Side-chain swaps in a nanobody directed at a DinB-like domain-containing protein

Target, a DinB-like domain-containing protein: MWAGRNTTGHSIYGEDQMTLNEFLEDAFNVEHEYLMDALGDLKPDELMWRAGPEANPIGWILWHMTRVEDMWFQFFIQRQTEIWARDGWDEKFGLPARDNGFDHTPEQVAAFPAYNLSEMLQYGEFVRAATLSYLKTVTPEQMDEVPRDARPEMSVGRIFRQVIGEIYQHQGHIAYLKGLMRDAK

Starting nanobody (VHH): EVKLVESGGGLVQPGGSLRLSCAASGGSFDYTLMGWYRQTPGKQRDLVADIIGKRFTLYGDSVKGRFTISRDNTKNTVYLQMNSLKPEDTAVYYCARRDYVVVDGRVVPIYYWGQGTQVTVSS

Predicted starting complex, target first:
Amino acid sequence: MWAGRNTTGHSIYGEDQMTLNEFLEDAFNVEHEYLMDALGDLKPDELMWRAGPEANPIGWILWHMTRVEDMWFQFFIQRQTEIWARDGWDEKFGLPARDNGFDHTPEQVAAFPAYNLSEMLQYGEFVRAATLSYLKTVTPEQMDEVPRDARPEMSVGRIFRQVIGEIYQHQGHIAYLKGLMRDAK
Amino acid sequence: EVKLVESGGGLVQPGGSLRLSCAASGGSFDYTLMGWYRQTPGKQRDLVADIIGKRFTLYGDSVKGRFTISRDNTKNTVYLQMNSLKPEDTAVYYCARRDYVVVDGRVVPIYYWGQGTQVTVSS
């Protein structure tokens, strides 16, 4: 039975329904709210606290998740220089232009420097704004497009799902670590 | 159209308190980046406080511990509670909303400002 929708997902029977793009935008916005709540009263000495020698601290996780979002939407899909290097965030933090923490060893994580949280969150604001700006341009047909022939499983839609899964997972890790850290003190 | 209207400024003695309010209209409020800035003549606007979402707050060093930013999303309003006021807090206080737009392929911040409210701390 035909559902009576136009190409934008709107009902032709006079009622609007949530589109995929609206769902994705809402998911990104809600994740950002949860992340800000988790970080809200974090002290500078808590940023790089580690639960043990194999554990990732909050500050590493925040950097990593932000860098991964930048990579997927700017570099992988749109073939643009990541905001990190393009706008000099790497130089501001004194961190490598092409590292996002993939395959970091416990020793590399232990050596990761502390940073000013508000400045990293400012970088995150630019990354998220670019993600949402890109989302506004994506049509239903483009969700099925594969940006890189070498990765045929990574359609645009799959990449959105991948990033949403990643950012919610890491936001949850940050919230849990904050509670664990404060119980240990 | 985004509109921001400040209120609550005035004259107060050192050590006193004031509460500023900022009523916002003309767009979605709940996820917006809101803040308070202040300006003295001949100087640029300085950040006093930012609030992101419901609970993430940032403060300028000179006001930390004395000022509290908060928001009420049901009233589309941001507040600045200012305690232990000092003469150096004298300034015009502006409510601000920060949005992001793409210009020539780059993401840039756009600020919406209120008209400002004068705070004067004098004996």

The site is largely helical. It brings together target residues from His32 to Gly40, Arg86, and the stretch from Asn116 to Ser133, mixing nonpolar side chains with polar and charged ones. Numbering is sequential along each chain and follows no antibody scheme. All structures and outcomes here are computed, and none is measured. Each mutant is built on, and compared with, the best design so far, called the reference. The first reference is the starting nanobody, which cannot be placed reliably on the target.

1. The binder bearing D30S/R55S/Y100L is predicted to engage the target more tightly than the reference does. A defined pose emerges, with Leu100 in CDR3 against target Glu125, Phe126 and Ala129. Ser55 in CDR2 hydrogen-bonds to target Asp37, and Ser30 in CDR1 grazes target Glu33. Leucine may suit the helix face, and removing Asp30 may ease charge repulsion, but the contributions are not separated. This mutant becomes the reference.

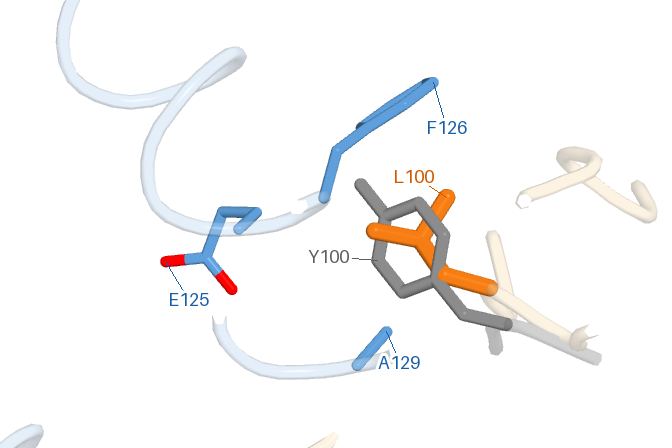
Y100L beside target Glu125, Phe126 and Ala129, with the old side chain gray, the new one orange and target residues blue. Dashes in these pictures mark polar contacts in a single prediction; the description keeps to bonds found in a majority of the models.

2. Introducing L33V/S55G/F56L greatly decreases predicted affinity, and the pose becomes uncertain. In the reference, Phe56 of CDR2 lies among target Met36, Leu39, Gly40, Leu117 and Leu121, while Leu33 of CDR1 only brushes target Glu125. Leucine at 56 may fill that nonpolar patch less completely, and Gly55 has no hydroxyl to offer target Asp37.

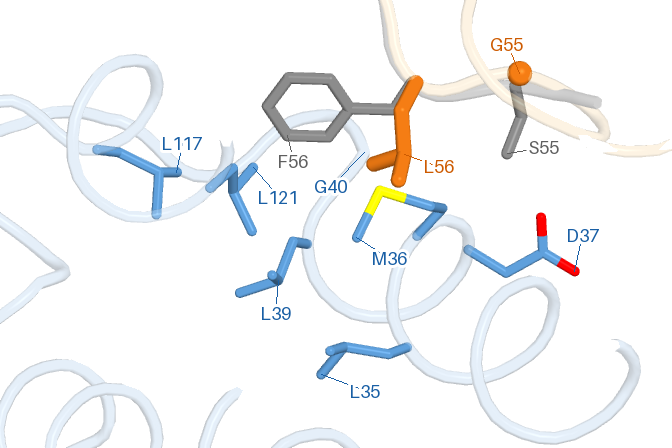
F56L and S55G laid onto the reference pose, near target Met36, Asp37, Leu39, Leu117 and Leu121.

3. The next mutant carries S30R/Y31F/V107L. The computed outcome for binding is a steep decline, with no dependable placement. The reference rests Tyr31 of CDR1 on target Asn29 and Glu33, and Val107 of CDR3 on target Phe126 and Ala130. The lost hydroxyl, the longer leucine or a bulky arginine at the marginal position 30 could each be responsible.

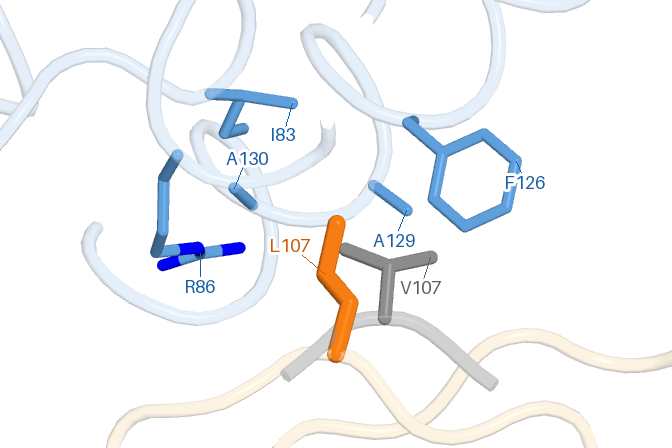
V107L near target Arg86, Phe126, Ala129 and Ala130.

4. Following S55L/V107I, the target is expected to be bound far worse than by the reference. The mutant has no settled pose. Leu55 cannot reproduce the serine's hydrogen bond to target Asp37, and the extra carbon of Ile107 may crowd target Phe126 and Ala130. Both enlargements of Val107 thus accompany losses, though neither is tested alone.

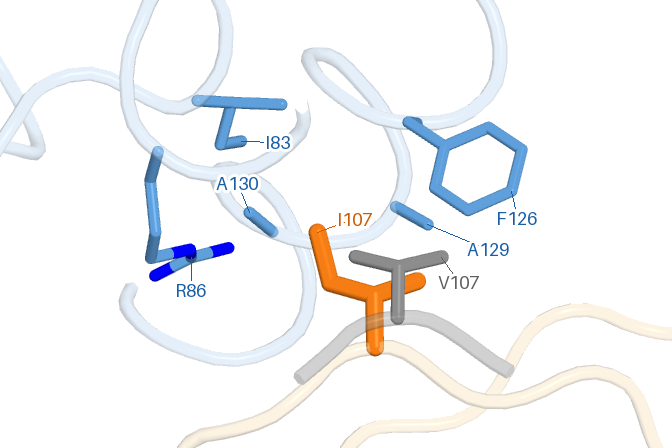
V107I near target Arg86, Phe126, Ala129 and Ala130.

5. Following L100V, the binder is predicted to bind more weakly, and its position is no longer well defined. Valine is shorter than leucine and branches closer to the backbone, so in this background it may cover target Glu125, Phe126 and Ala129 less well. The reference keeps Leu100.

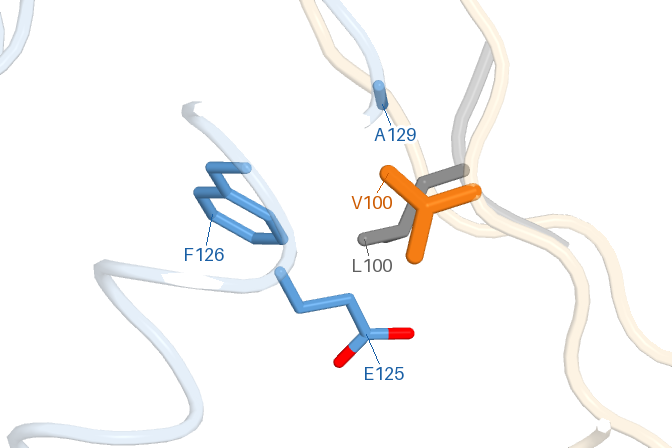
L100V beside target Glu125, Phe126 and Ala129.

6. The binder bearing Y31I/L58F is modelled as engaging the target less tightly than the reference does. No reliable pose results. Ile31 removes the ring that lies against target Asn29 and Glu33, while Phe58 in CDR2 puts a larger nonpolar group where leucine meets the small, polar target Ser118. Either could account for the decline.

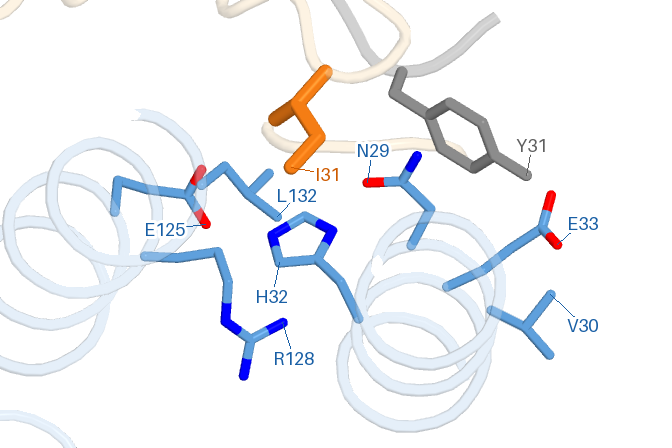
Y31I near target Asn29, His32 and Glu33.

7. Introducing I52E/T57Y into CDR2 sharply lowers computed affinity and leaves the placement unresolved. In the reference, Ile52 leans on target Met36, and Thr57 scarcely reaches target Gly40. Glutamate brings a charge to a nonpolar contact, which is probably costly, and tyrosine may be too large for position 57.

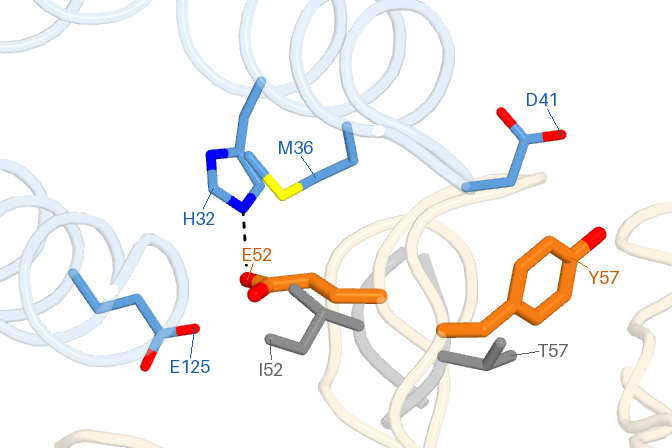
I52E and T57Y with target His32, Met36, Asp41 and Glu125.

8. The swaps L100Y/V102P are made in CDR3. The predicted outcome is a large decline in binding, without a credible pose. Position 100 reverts to the starting tyrosine, which may be too bulky beside target Glu125, Phe126 and Ala129. Proline replaces a valine that touches target Ser133, and it could also distort the loop.

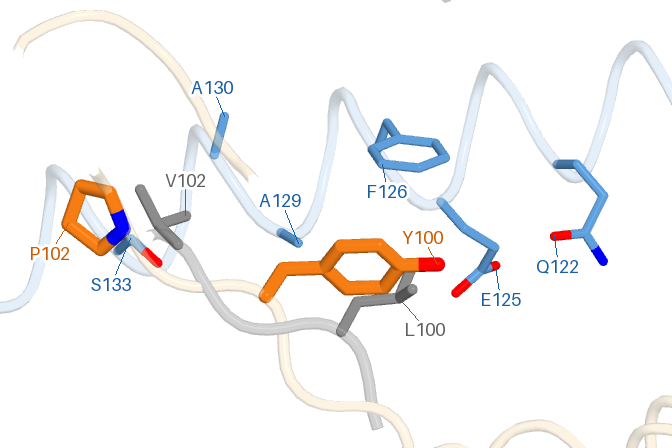
L100Y and V102P with target Glu125, Phe126, Ala129 and Ser133.

9. Following I52Y/S55F/L100Y, the target is expected to be bound much less well than by the reference. The pose is again indeterminate. Aromatic rings replace the isoleucine on target Met36, the serine bonded to target Asp37 and the leucine on target Phe126. Crowding is plausible but cannot be assigned to any one swap.

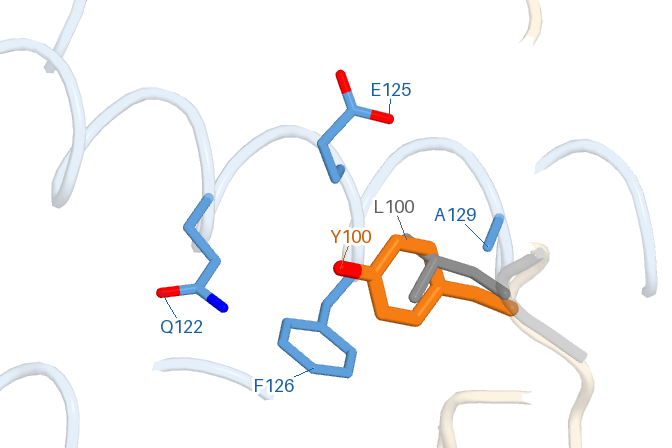
L100Y near target Gln122, Glu125, Phe126 and Ala129.

10. Following Y31R/F56D/G105Y, the binder is computed to bind far more weakly and cannot be placed with confidence. Asp56 would put a carboxylate in the nonpolar patch around target Leu39, Leu117 and Leu121, a likely penalty. The mutant also loses the Tyr31 ring and the flexibility of Gly105 in CDR3, whose backbone hydrogen-bonds to target Arg86 in the reference.

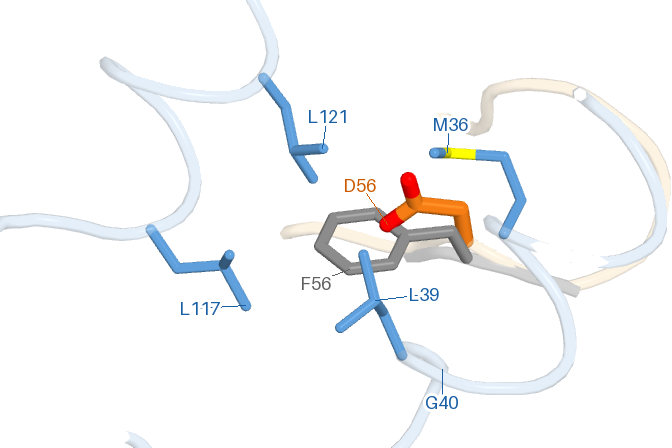
F56D laid onto the reference pose, among target Met36, Leu39, Gly40, Leu117 and Leu121.

11. The binder bearing L58N is predicted to engage the target far more tightly than the reference does. Whereas Leu58 rests on target Ser118, Asn58 meets target Asn116 and hydrogen-bonds to target Glu119, suggesting that an amide better suits this polar edge. The pose also shifts. Binder Tyr31 leaves target Asn29 for Met36 and bonds to target Asp37 in place of binder Ser55. Binder Leu33 gains contact with target Gln122, and binder Ile52 parts from target Met36. This mutant becomes the reference.

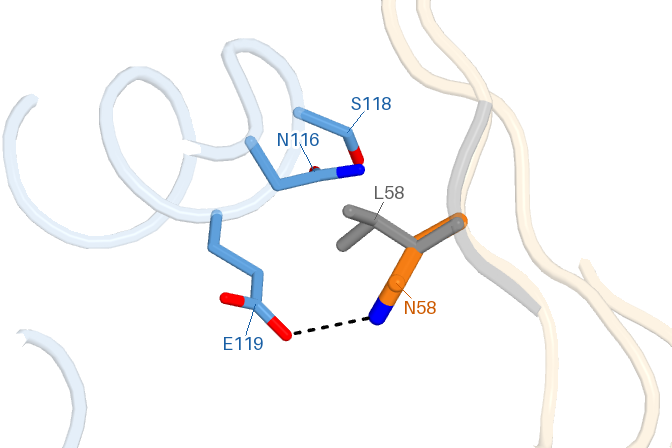
L58N with target Asn116, Ser118 and Glu119, the old binder laid onto the new pose.

12. Introducing F56N/N58D greatly reduces modelled affinity, and no clear pose remains. Asn56 is a small, polar substitute for a ring that now contacts target Leu39, Gly40, Leu42, Leu117, Ser118 and Leu121. Asp58 exchanges a hydrogen-bond donor for a negative charge next to target Glu119. Both swaps may contribute.

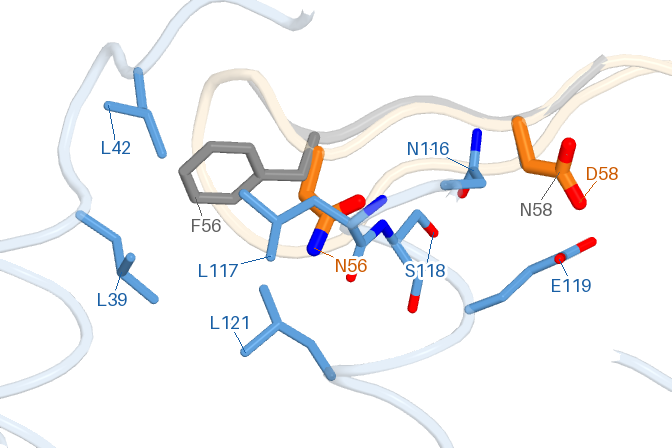
F56N and N58D laid onto the reference pose, near target Leu39, Asn116, Leu117, Glu119 and Leu121.

13. The binder next receives L33F/F56Y/V103E. The computed outcome for binding is a large decline. Phe33 keeps the contact with target Gln122, and position 103 in CDR3 has no lasting partner on the target before or after. Tyr56 retains the phenylalanine's neighbours and hydrogen-bonds to the backbone of target Leu39, Gly40 and Leu42. These contacts do not explain the loss.

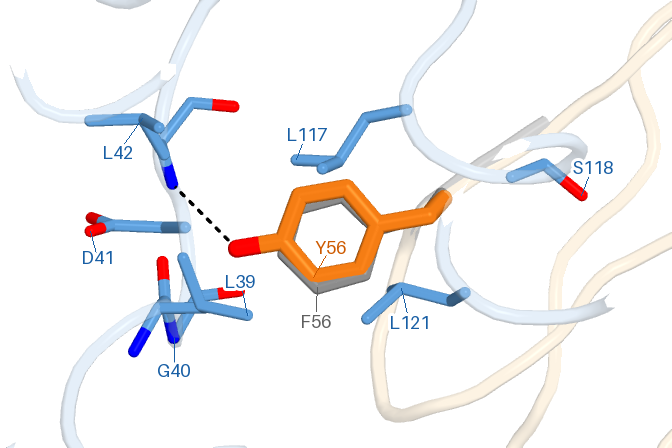
F56Y among target Leu39, Gly40, Leu42, Leu117, Ser118 and Leu121.

14. Following Y31F/F56Y, the target is expected to be bound worse than by the reference. Tyr56 again bonds to the target backbone. Phe31 stays on target Met36 but cannot bond to Asp37. Elsewhere, binder Asp50 loses its hydrogen bonds to target Ser118 and Gln122, and binder Asn58 its packing against target Asn116. These losses may outweigh whatever the new hydroxyl provides.

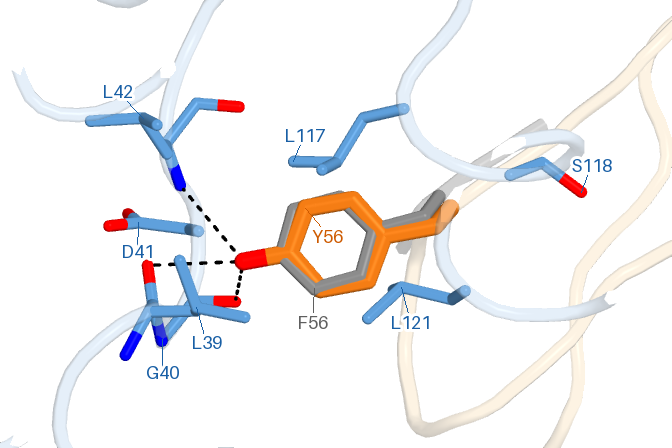
F56Y beside target Leu39, Gly40, Leu42, Leu117 and Leu121.

15. Following G53Y/L100V, the binder is predicted to bind more strongly. Gly53 in CDR2 only skims target Met36, whereas Tyr53 lies against target His32, Met36 and Leu121 and hydrogen-bonds to the histidine. Val100 keeps target Glu125 and Phe126 but gives up Ala129. Binder Phe56 gains target Met36, binder Arg98 reaches target Phe126, and the backbone of binder Val107 bonds to target Arg86. Binder Tyr31 releases target Met36 and Asp37, and binder Asp50 its bond to target Ser118. Because L100V alone is unfavorable in mutant 5, Tyr53 probably drives the gain, although the backgrounds differ. Both swaps are kept.

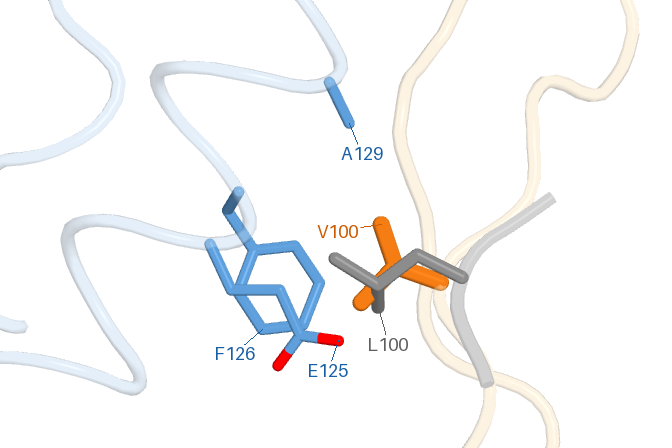
L100V with target Glu125, Phe126 and Ala129.

Mutant 15 is the best design overall. It differs from the start by D30S/G53Y/R55S/L58N/Y100V and is predicted to bind far better.

Final sequence: EVKLVESGGGLVQPGGSLRLSCAASGGSFSYTLMGWYRQTPGKQRDLVADIIYKSFTNYGDSVKGRFTISRDNTKNTVYLQMNSLKPEDTAVYYCARRDVVVVDGRVVPIYYWGQGTQVTVSS

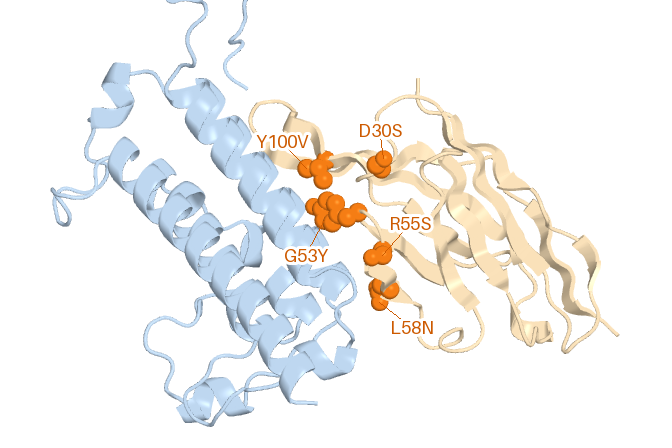
The final complex, with the target pale blue, the binder pale orange and the side chains that differ from the start as orange spheres.

The predictions favor a binder that covers the target's nonpolar surfaces and pairs with their polar borders. In CDR2, this means phenylalanine at 56 against target Met36, Leu39, Leu117 and Leu121, isoleucine at 52 along the helix bearing Leu121, and probably tyrosine at 53 reaching target His32. The clearest single preference is for asparagine over leucine at 58, where the amide bonds to target Asn116 and Glu119. Binder Leu33 and Asp50 meet target Gln122. In CDR3, Arg98 forms a salt bridge with target Glu125 and joins Pro109 and aliphatic side chains at 100 and 107 around target Phe126.

The predictions disfavor mutants with a smaller or more polar residue at 56, even tyrosine with its added hydrogen bonds. They also disfavor those with an acid at 52 or 58, tyrosine at 100, a side chain larger than valine at 107, or glycine or a large nonpolar residue in place of Ser55. These cautions come from combined swaps, so each is less certain than the preference at 58.